The target, a DUF4357 domain-containing protein from bacteria: MEEFLENIKLLVNALGFKIFEELRKDQTIEEQIKSTFYINAARGANAKGQMTNEGFVVLRNSEIASSPTNSFPQNLINLRQSLIDDDIISLINDKLIFKEDHLFFSPSAAAAVVMGRSANGLIEWKLNDGTILKSVESDN

The starting binder, a nanobody (VHH): QVQLVESGGGLVQPGGRLRLSCAASGFTHPPSIMQWYRQSPGTERELVAAINTKSGRTDYGDSVKGRFTISRDNAKTTVYLEMNSLKPEDTATYYCSAFNLFGLYWGRGTQVTVSS

In silico complex, binder last:
């Protein structure tokens, strides 16, 4: 009697877990496809990005701030510089431009590189109507 | 103090050749991108050539592609612009630029005149 009930719990949990996993994947893919976020900020930052299951993608042709601020953390300075050194970001007509789509581990890392300063990506990335990424993330 | 000093400009006949040099000094953080720009009076500054000092990738403006070559020396302190098949339209002041962690730096320029 007790073993039968525990076996049922295991089956329900396994089926529930698989169903939830599939739903999450589909929703995240749909959100990535449907939504483009923007940063327009100082020193020439003019970028587009999309949220994904694996992080935040800054789209090709996005422009980043021409220089970091004095208080920009060294690890983010190094990340920004490595993207330039590897030709992921190129200098074209005095603008630093993403040559290809680039995946960041988080929207805050993406925003910091784009803006050349510490940044909260949940607030800085915005839809065309000004809705911040945090509000979109909360609805999910 | 960061300095970029261009040299090698001058007067040359159409179809001729020149080699420009840009000597870079005073960088505490080495430049990751070096470029040549040019400007004629009354016009906007135009990108001529670029080199990524880490990857070695080069890029050229459409008007000079196939005629000009950007390169660096082994010590990576001097950038060159090899200018072949020169045309009167190449007449301009040529500027070297360097980009590093702290921003974009400019030389004072060297004059190139292509004329009979």
């Amino acid at each position: 009697m007790e073993e039968f009930l525990e076996n049922i719990k295991l089956l329900v949990n396994a089926l529930g877990f698989k169903i939830f996993e599939e739903l999450r994947k589909d929703q995240t893919i749909e959100e990535q496809i449907k939504s483009t976020f923007y940063i327009n900020a100082a020193r020439g930052a003019n970028a587009k990005g999309q949220m994904t299951n694996e992080g935040f993608v800054v789209l090709r042709n996005s422009e980043i701030a021409s220089s970091p601020t004095n208080s920009f953390p060294q690890n983010l300075i190094n990340l920004r510089q490595s993207l330039i050194d590897d030709d992921i970001i190129s200098l074209i007509n005095d603008k630093l431009i993403f040559k290809e789509d680039h995946l960041f581990f988080s929207p805050s890392a993406a925003a910091a590189v784009v803006m050349g300063r510490s940044a909260n990506g949940l607030i800085e990335w915005k839809l065309n109507d000004g809705t911040i990424l945090k509000s979109v993330e909360s609805d999910n | 103090q960061v300095q970029l000093v261009e040299s090698g400009g001058g007067l040359v006949q159409p179809g001729g050749r020149l080699r420009l040099s840009c000597a870079a000094s005073g960088f505490t953080h080495p430049p990751s991108i070096m470029q040549w720009y040019r400007q004629s009076p009354g016009t906007e500054r135009e990108l001529v050539a670029a080199i990524n000092t880490k990857s070695g990738r080069t890029d050229y403006g459409d008007s000079v592609k196939g005629r000009f070559t950007i390169s660096r020396d082994n010590a990576k302190t001097t950038v060159y612009l090899e200018m072949n098949s020169l045309k009167p339209e190449d007449t301009a002041t040529y500027y070297c630029s360097a980009f590093n962690l702290f921003g974009l730096y400019w030389g004072r320029g060297t004059q190139v005149t292509v004329s009979s």

The site on the target comprised I77, R80, Q81, I84, D85 and D86 in helices, S90, L91 and L96 in strands, and S66, S67, P68, D87 and D94 in loops. Numbering is sequential along each chain, with no antibody scheme. All structures and outcomes here came from prediction, and none was measured at the bench.

Every swap was made in the binder, and each variant was compared with the parent, the best design up to that point. The first parent was the starting nanobody, which could not be placed reliably on the target.

I33W in CDR1 with N52I in CDR2 probably impaired predicted binding. The pair added a bulky ring and removed a polar amide, but neither design had a dependable position, so no contacts could explain the result. The parent stayed.

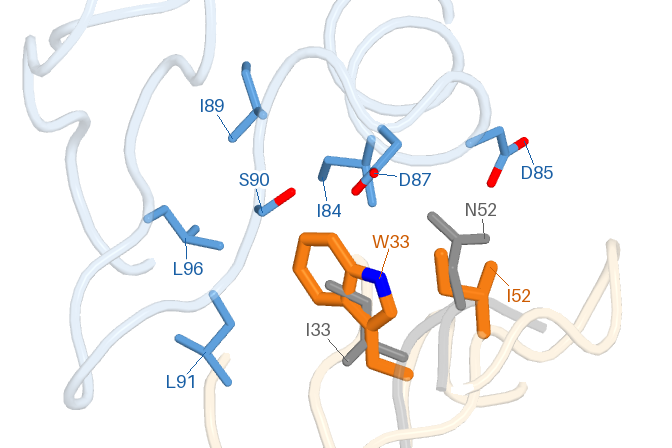
I33W and N52I with target I84, D85, D87 and L91, showing old side chains in gray, new ones in orange and target residues in blue. Only one of the repeated predictions is pictured each time, with dashes for its possible hydrogen bonds; some don't hold up in repeat predictions, and the text doesn't count them.

Due to H29F, K54A and F99L, one swap in each CDR, the modelled interaction was undermined. The variant gained one aromatic ring, lost another and gave up a positive charge. Its placement remained uncertain, and it was dropped.

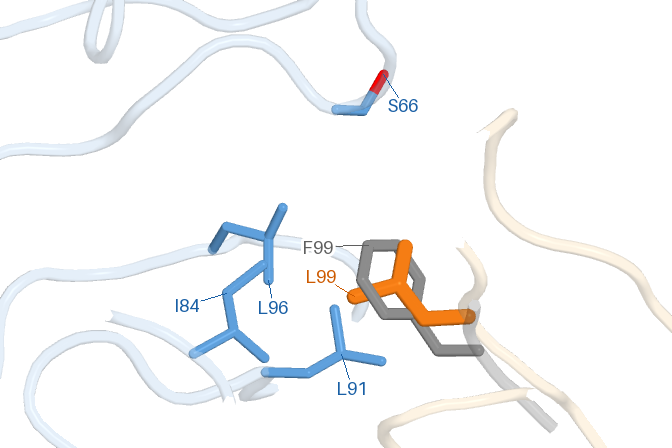
F99L with target S66, I84, L91 and L96.

My guess from the prediction was that H29F and F99L, this time with R57K in CDR2, weakened binding. Keeping the charge at binder position 54 did not rescue the two shared swaps. Again there were no trustworthy contacts to read, and the parent was kept.

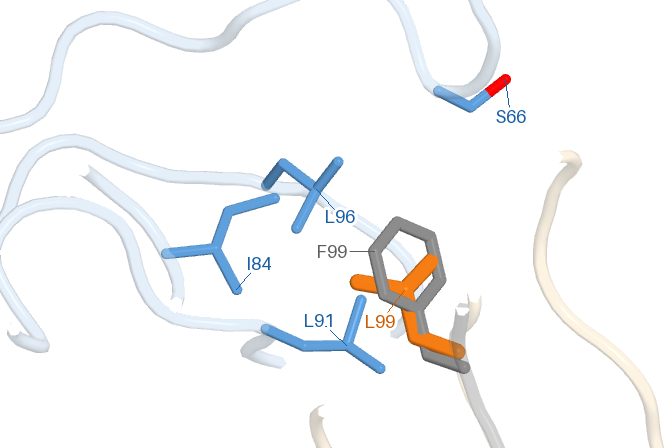
F99L beside target I84, L91, L96 and S66.

H29L in CDR1 with L101A in CDR3 probably improved predicted binding. The nanobody now settled into a defined position, with L29 against target Q81. A101 lay against target I77, R80 and Q81, and its backbone hydrogen-bonded to the latter two. A small side chain plausibly let CDR3 come close enough to the helix for those bonds, although neither swap was tested alone. This variant became the parent.

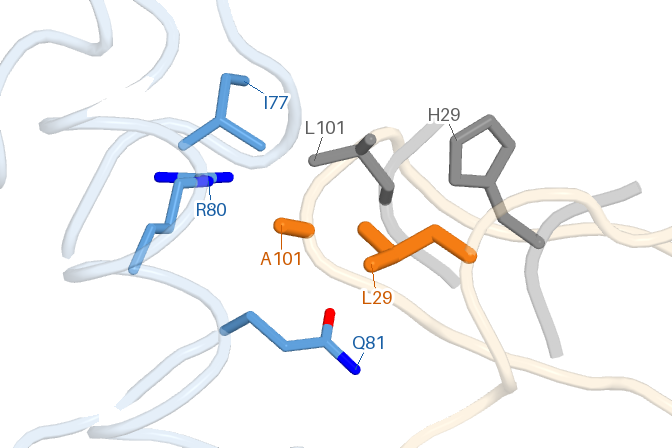
L101A and H29L with target I77, R80 and Q81.

Due to L29F and A101L, the computed interaction was severely undermined. The contacts of L29 and A101 with the target helix could no longer be assigned, as the whole placement became uncertain. Both swaps added bulk near target Q81, which suggested crowding, and neither was kept.

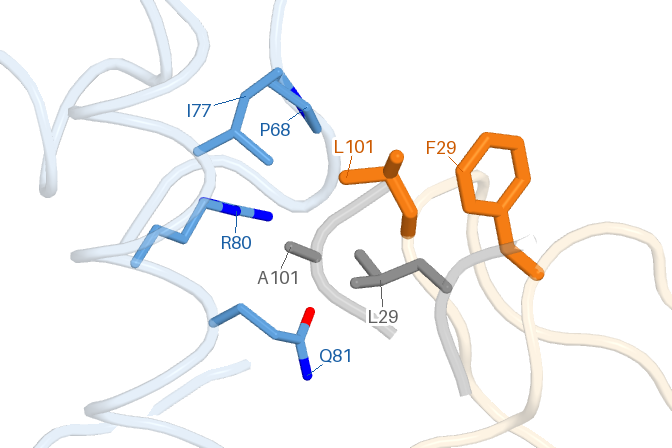
A101L and L29F with target P68, I77, R80 and Q81.

My guess was that I33V left predicted binding about unchanged. I33 had rested against target I84, whereas valine, one carbon shorter, only grazed it. That contact seemed to contribute little, and the parent retained isoleucine.

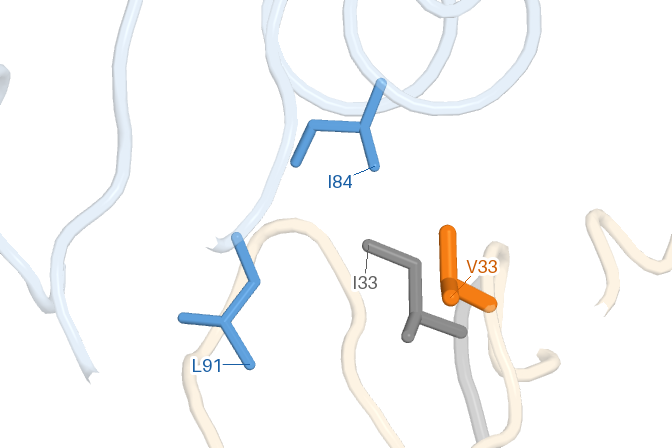
I33V with target I84 and L91.

L29Q, F99E and F102W together probably impaired modelled binding a great deal. In the parent, L29 had touched target Q81, F102 had touched target I77, and F99 had covered target I84, L91 and L96. The variant had no reliable placement and was discarded. A carboxylate facing three hydrocarbon side chains was a likely liability, though the other swaps may have contributed.

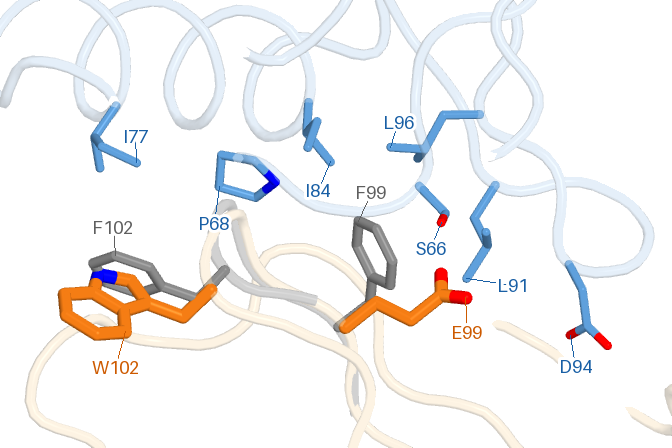
F99E and F102W, laid onto the earlier design's pose, with target I77, I84, L91 and L96.

Due to L29F, K54A and F102H, the predicted interaction was weakened. The three original residues had met target Q81, D85 and I77, respectively, and without them the nanobody's position was again in doubt. Removing a lysine beside an acid and putting a more polar ring beside an isoleucine were both plausible costs. The parent stood.

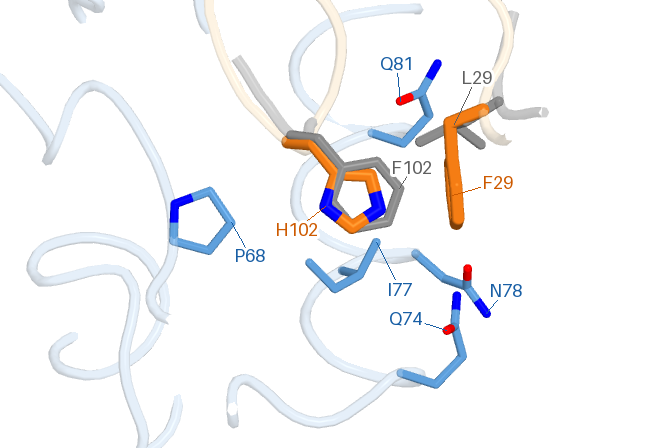
L29F and F102H with target P68, I77 and Q81.

My guess was that R57K alone weakened computed binding. R57 had leaned on target D87; lysine formed a salt bridge with it but also came near the like charge of target K99. Elsewhere, binder Y37 lost its hydrogen bond to target D94, and binder N52 lost its packing against target D87. These changes may have outweighed the new ion pair, and arginine stayed.

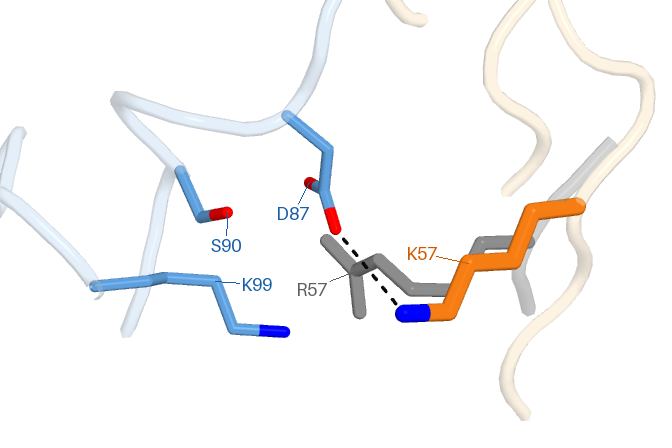
R57K with target D87, S90 and K99.

I33M and Q35Y in CDR1, with N52E in CDR2, probably impaired predicted binding severely. I33 had contacted target I84, Q35 had just reached target L91, and N52 had hydrogen-bonded to target D87 and the backbone of I84 and D85. The variant could not be positioned with any certainty and was set aside. Glutamate cannot donate those bonds and would be repelled by the aspartates, which made it a suspect among the three.

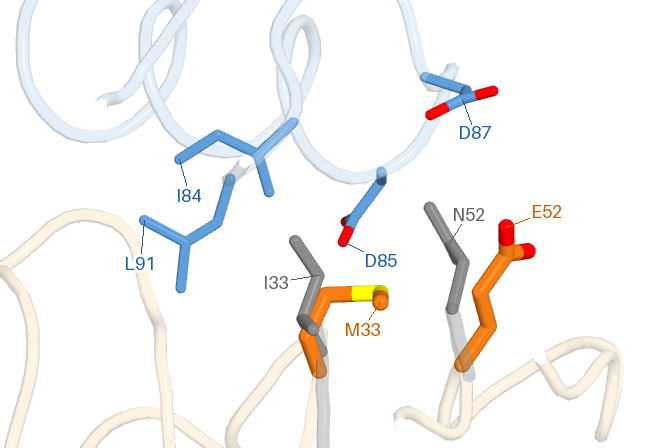
N52E and I33M with target I84, D85, D87 and L91.

Due to S32N in CDR1, with F99L and F102Y in CDR3, the modelled interaction was undermined. S32 had hydrogen-bonded to target Q81 and D85; asparagine kept the bond to D85 and bonded to the backbone of Q81. L99 still met target I84, L91 and L96, and Y102 still met target I77. With so much preserved, the contacts did not explain the decline. The parent was unchanged.

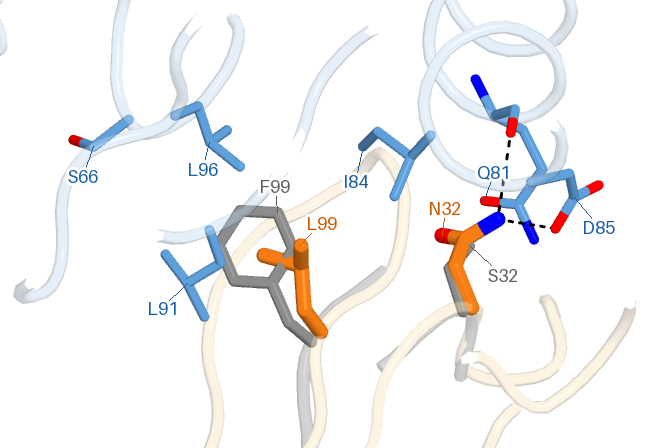
S32N and F99L with target Q81, I84, D85, L91 and L96.

My guess was that S55R in CDR2 strengthened predicted binding. Serine had hydrogen-bonded to target D87, while arginine lay along target D86 and formed a salt bridge with it. A long, positive side chain appeared well suited to this run of three aspartates. As the only swap, it earned the credit and entered the parent.

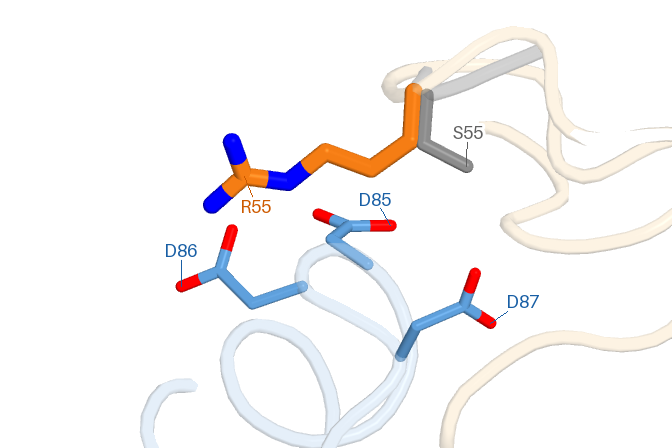
S55R with target D85, D86 and D87.

K54A with F99Y probably impaired computed binding. Alanine still touched target D85 but lost the salt bridge that K54 made with target D86 in this parent. Y99 kept the contacts with target I84, L91 and L96 and added hydrogen bonds to target R80 and the backbone of S66, while binder R57 came near target K99. The missing salt bridge seemed the likeliest cost, and neither swap was kept.

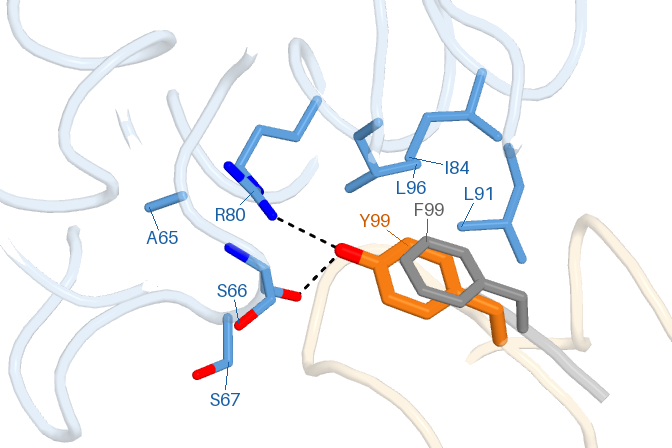
F99Y with target S66, R80, I84, L91 and L96.

Due to S32T, N52W and F99V, the predicted interaction was badly undermined. S32 had bonded to target Q81 and D85, N52 to the backbone of target I84 and D85, and F99 had filled the hydrophobic patch. No dependable placement survived. Two enlarged residues by the helix and a shrunken one on the patch offered several possible causes, and all three were rejected.

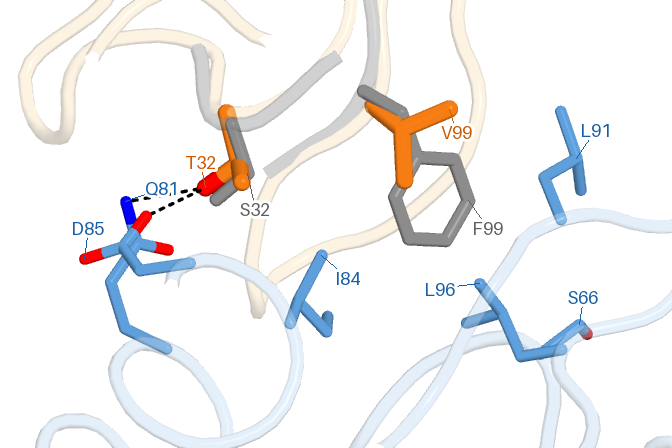
S32T and F99V with target Q81, I84, D85, L91 and L96.

My guess was that P30N, I33L and F102L together weakened modelled binding. N30 kept proline's backbone hydrogen bond to target Q81, L102 stayed against target I77 as phenylalanine had, and position 33 moved its contact from target I84 to L91. Losing proline may have loosened CDR1, but the contacts gave no clear answer. The parent remained.

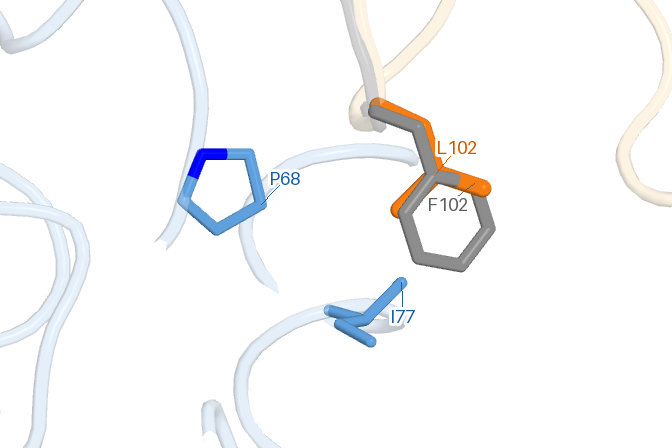
F102L with target P68 and I77.

F99Y with F102L probably made little difference to predicted binding. Y99 hydrogen-bonded to the backbone of target S66 and kept the contacts with I84 and L96, but not L91. L102 took over the contact with target I77, which binder A101 now also reached, and binder R57 approached target K99. Gains and losses may have cancelled, and the parent was not replaced.

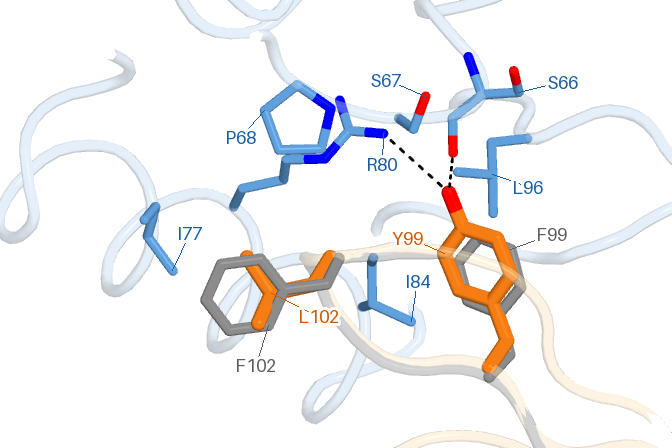
F99Y and F102L with target S66, P68, I77, I84 and L96.

Due to I33V, F99Y and F102L together, the computed interaction was greatly reinforced. V33 gave up the contact with target I84 and made no lasting new one. Y99 covered target I84, L91 and L96 and hydrogen-bonded to the backbone of L91, while L102 reached target P68 as well as I77. Binder Y37 lost its bond to target D94.

Only I33V separated this variant from the previous one, yet it had been neutral alone in an earlier parent. I inferred that the shorter side chain gave tyrosine room to settle against the target strand. All three swaps were carried forward.

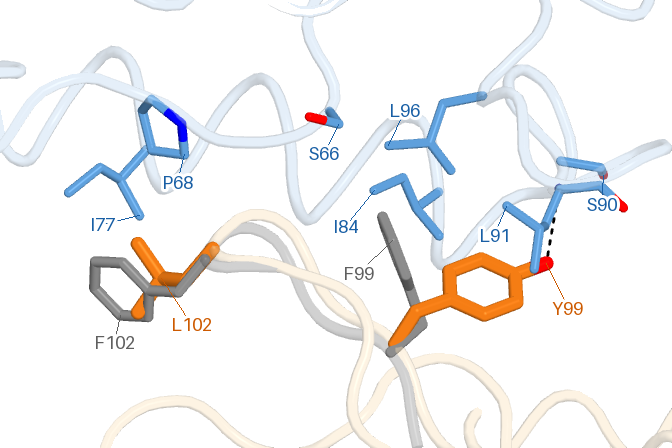
F99Y and F102L with target P68, I77, I84, L91 and L96.

My guess was that the reversions R55S and Y99F sharply weakened predicted binding. Position 55 traded its salt bridge with target D86 for a hydrogen bond to D87. F99 kept all three hydrophobic partners but, lacking the hydroxyl, lost the bond to the backbone of target L91. Both losses could have mattered, and the parent was retained.

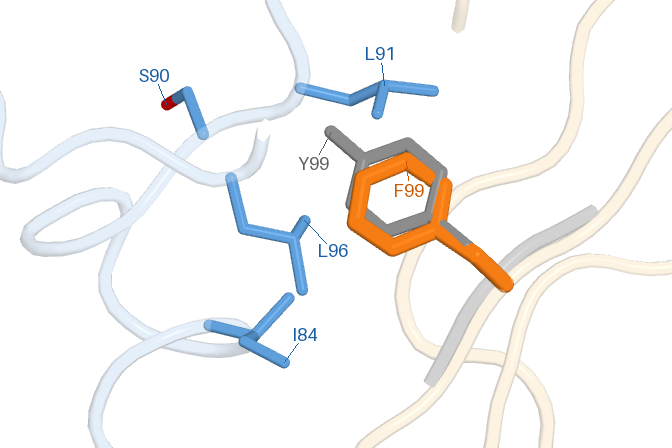
Y99F with target I84, S90, L91 and L96.

The best design overall carried H29L, I33V, S55R, F99Y, L101A and F102L. It had a confidently modelled interface and was predicted to bind far better than the start.

Its sequence: QVQLVESGGGLVQPGGRLRLSCAASGFTLPPSVMQWYRQSPGTERELVAAINTKRGRTDYGDSVKGRFTISRDNAKTTVYLEMNSLKPEDTATYYCSAYNALGLYWGRGTQVTVSS

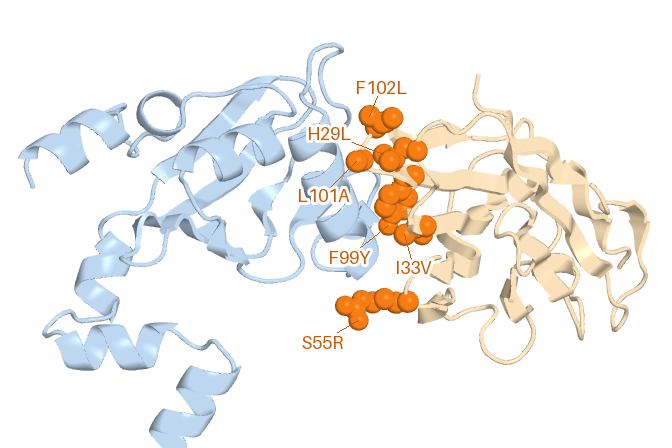
The whole final complex, with the target in pale blue, the binder in pale orange and side chains that differ from the start as orange spheres.

Against the target's hydrophobic surface, the predictions favored tyrosine at binder position 99, covering I84, L91 and L96 and bonding to the strand backbone. It paid off in company with a small valine at 33 and a leucine at 102 that met target P68 and I77. Binder L104 added a contact with target L91. Along the target helix, they favored compact residues: A101 and P30 for backbone hydrogen bonds, S32 for bonds to Q81 and D85, and L29 resting on Q81.

Against the target's acids, they favored positive charges and hydrogen-bond donors. Binder K54 and R55 paired with target D86, R57 with D87, and framework R45 with D94, while binder N52 bonded to target D87 and the backbone of D85.

The predictions disfavored lysine at binder position 57. They also went against variants with phenylalanine at 29, leucine at 101, alanine at 54, a replacement for N52, or a non-aromatic residue at 99, though each of those was seen only alongside other swaps.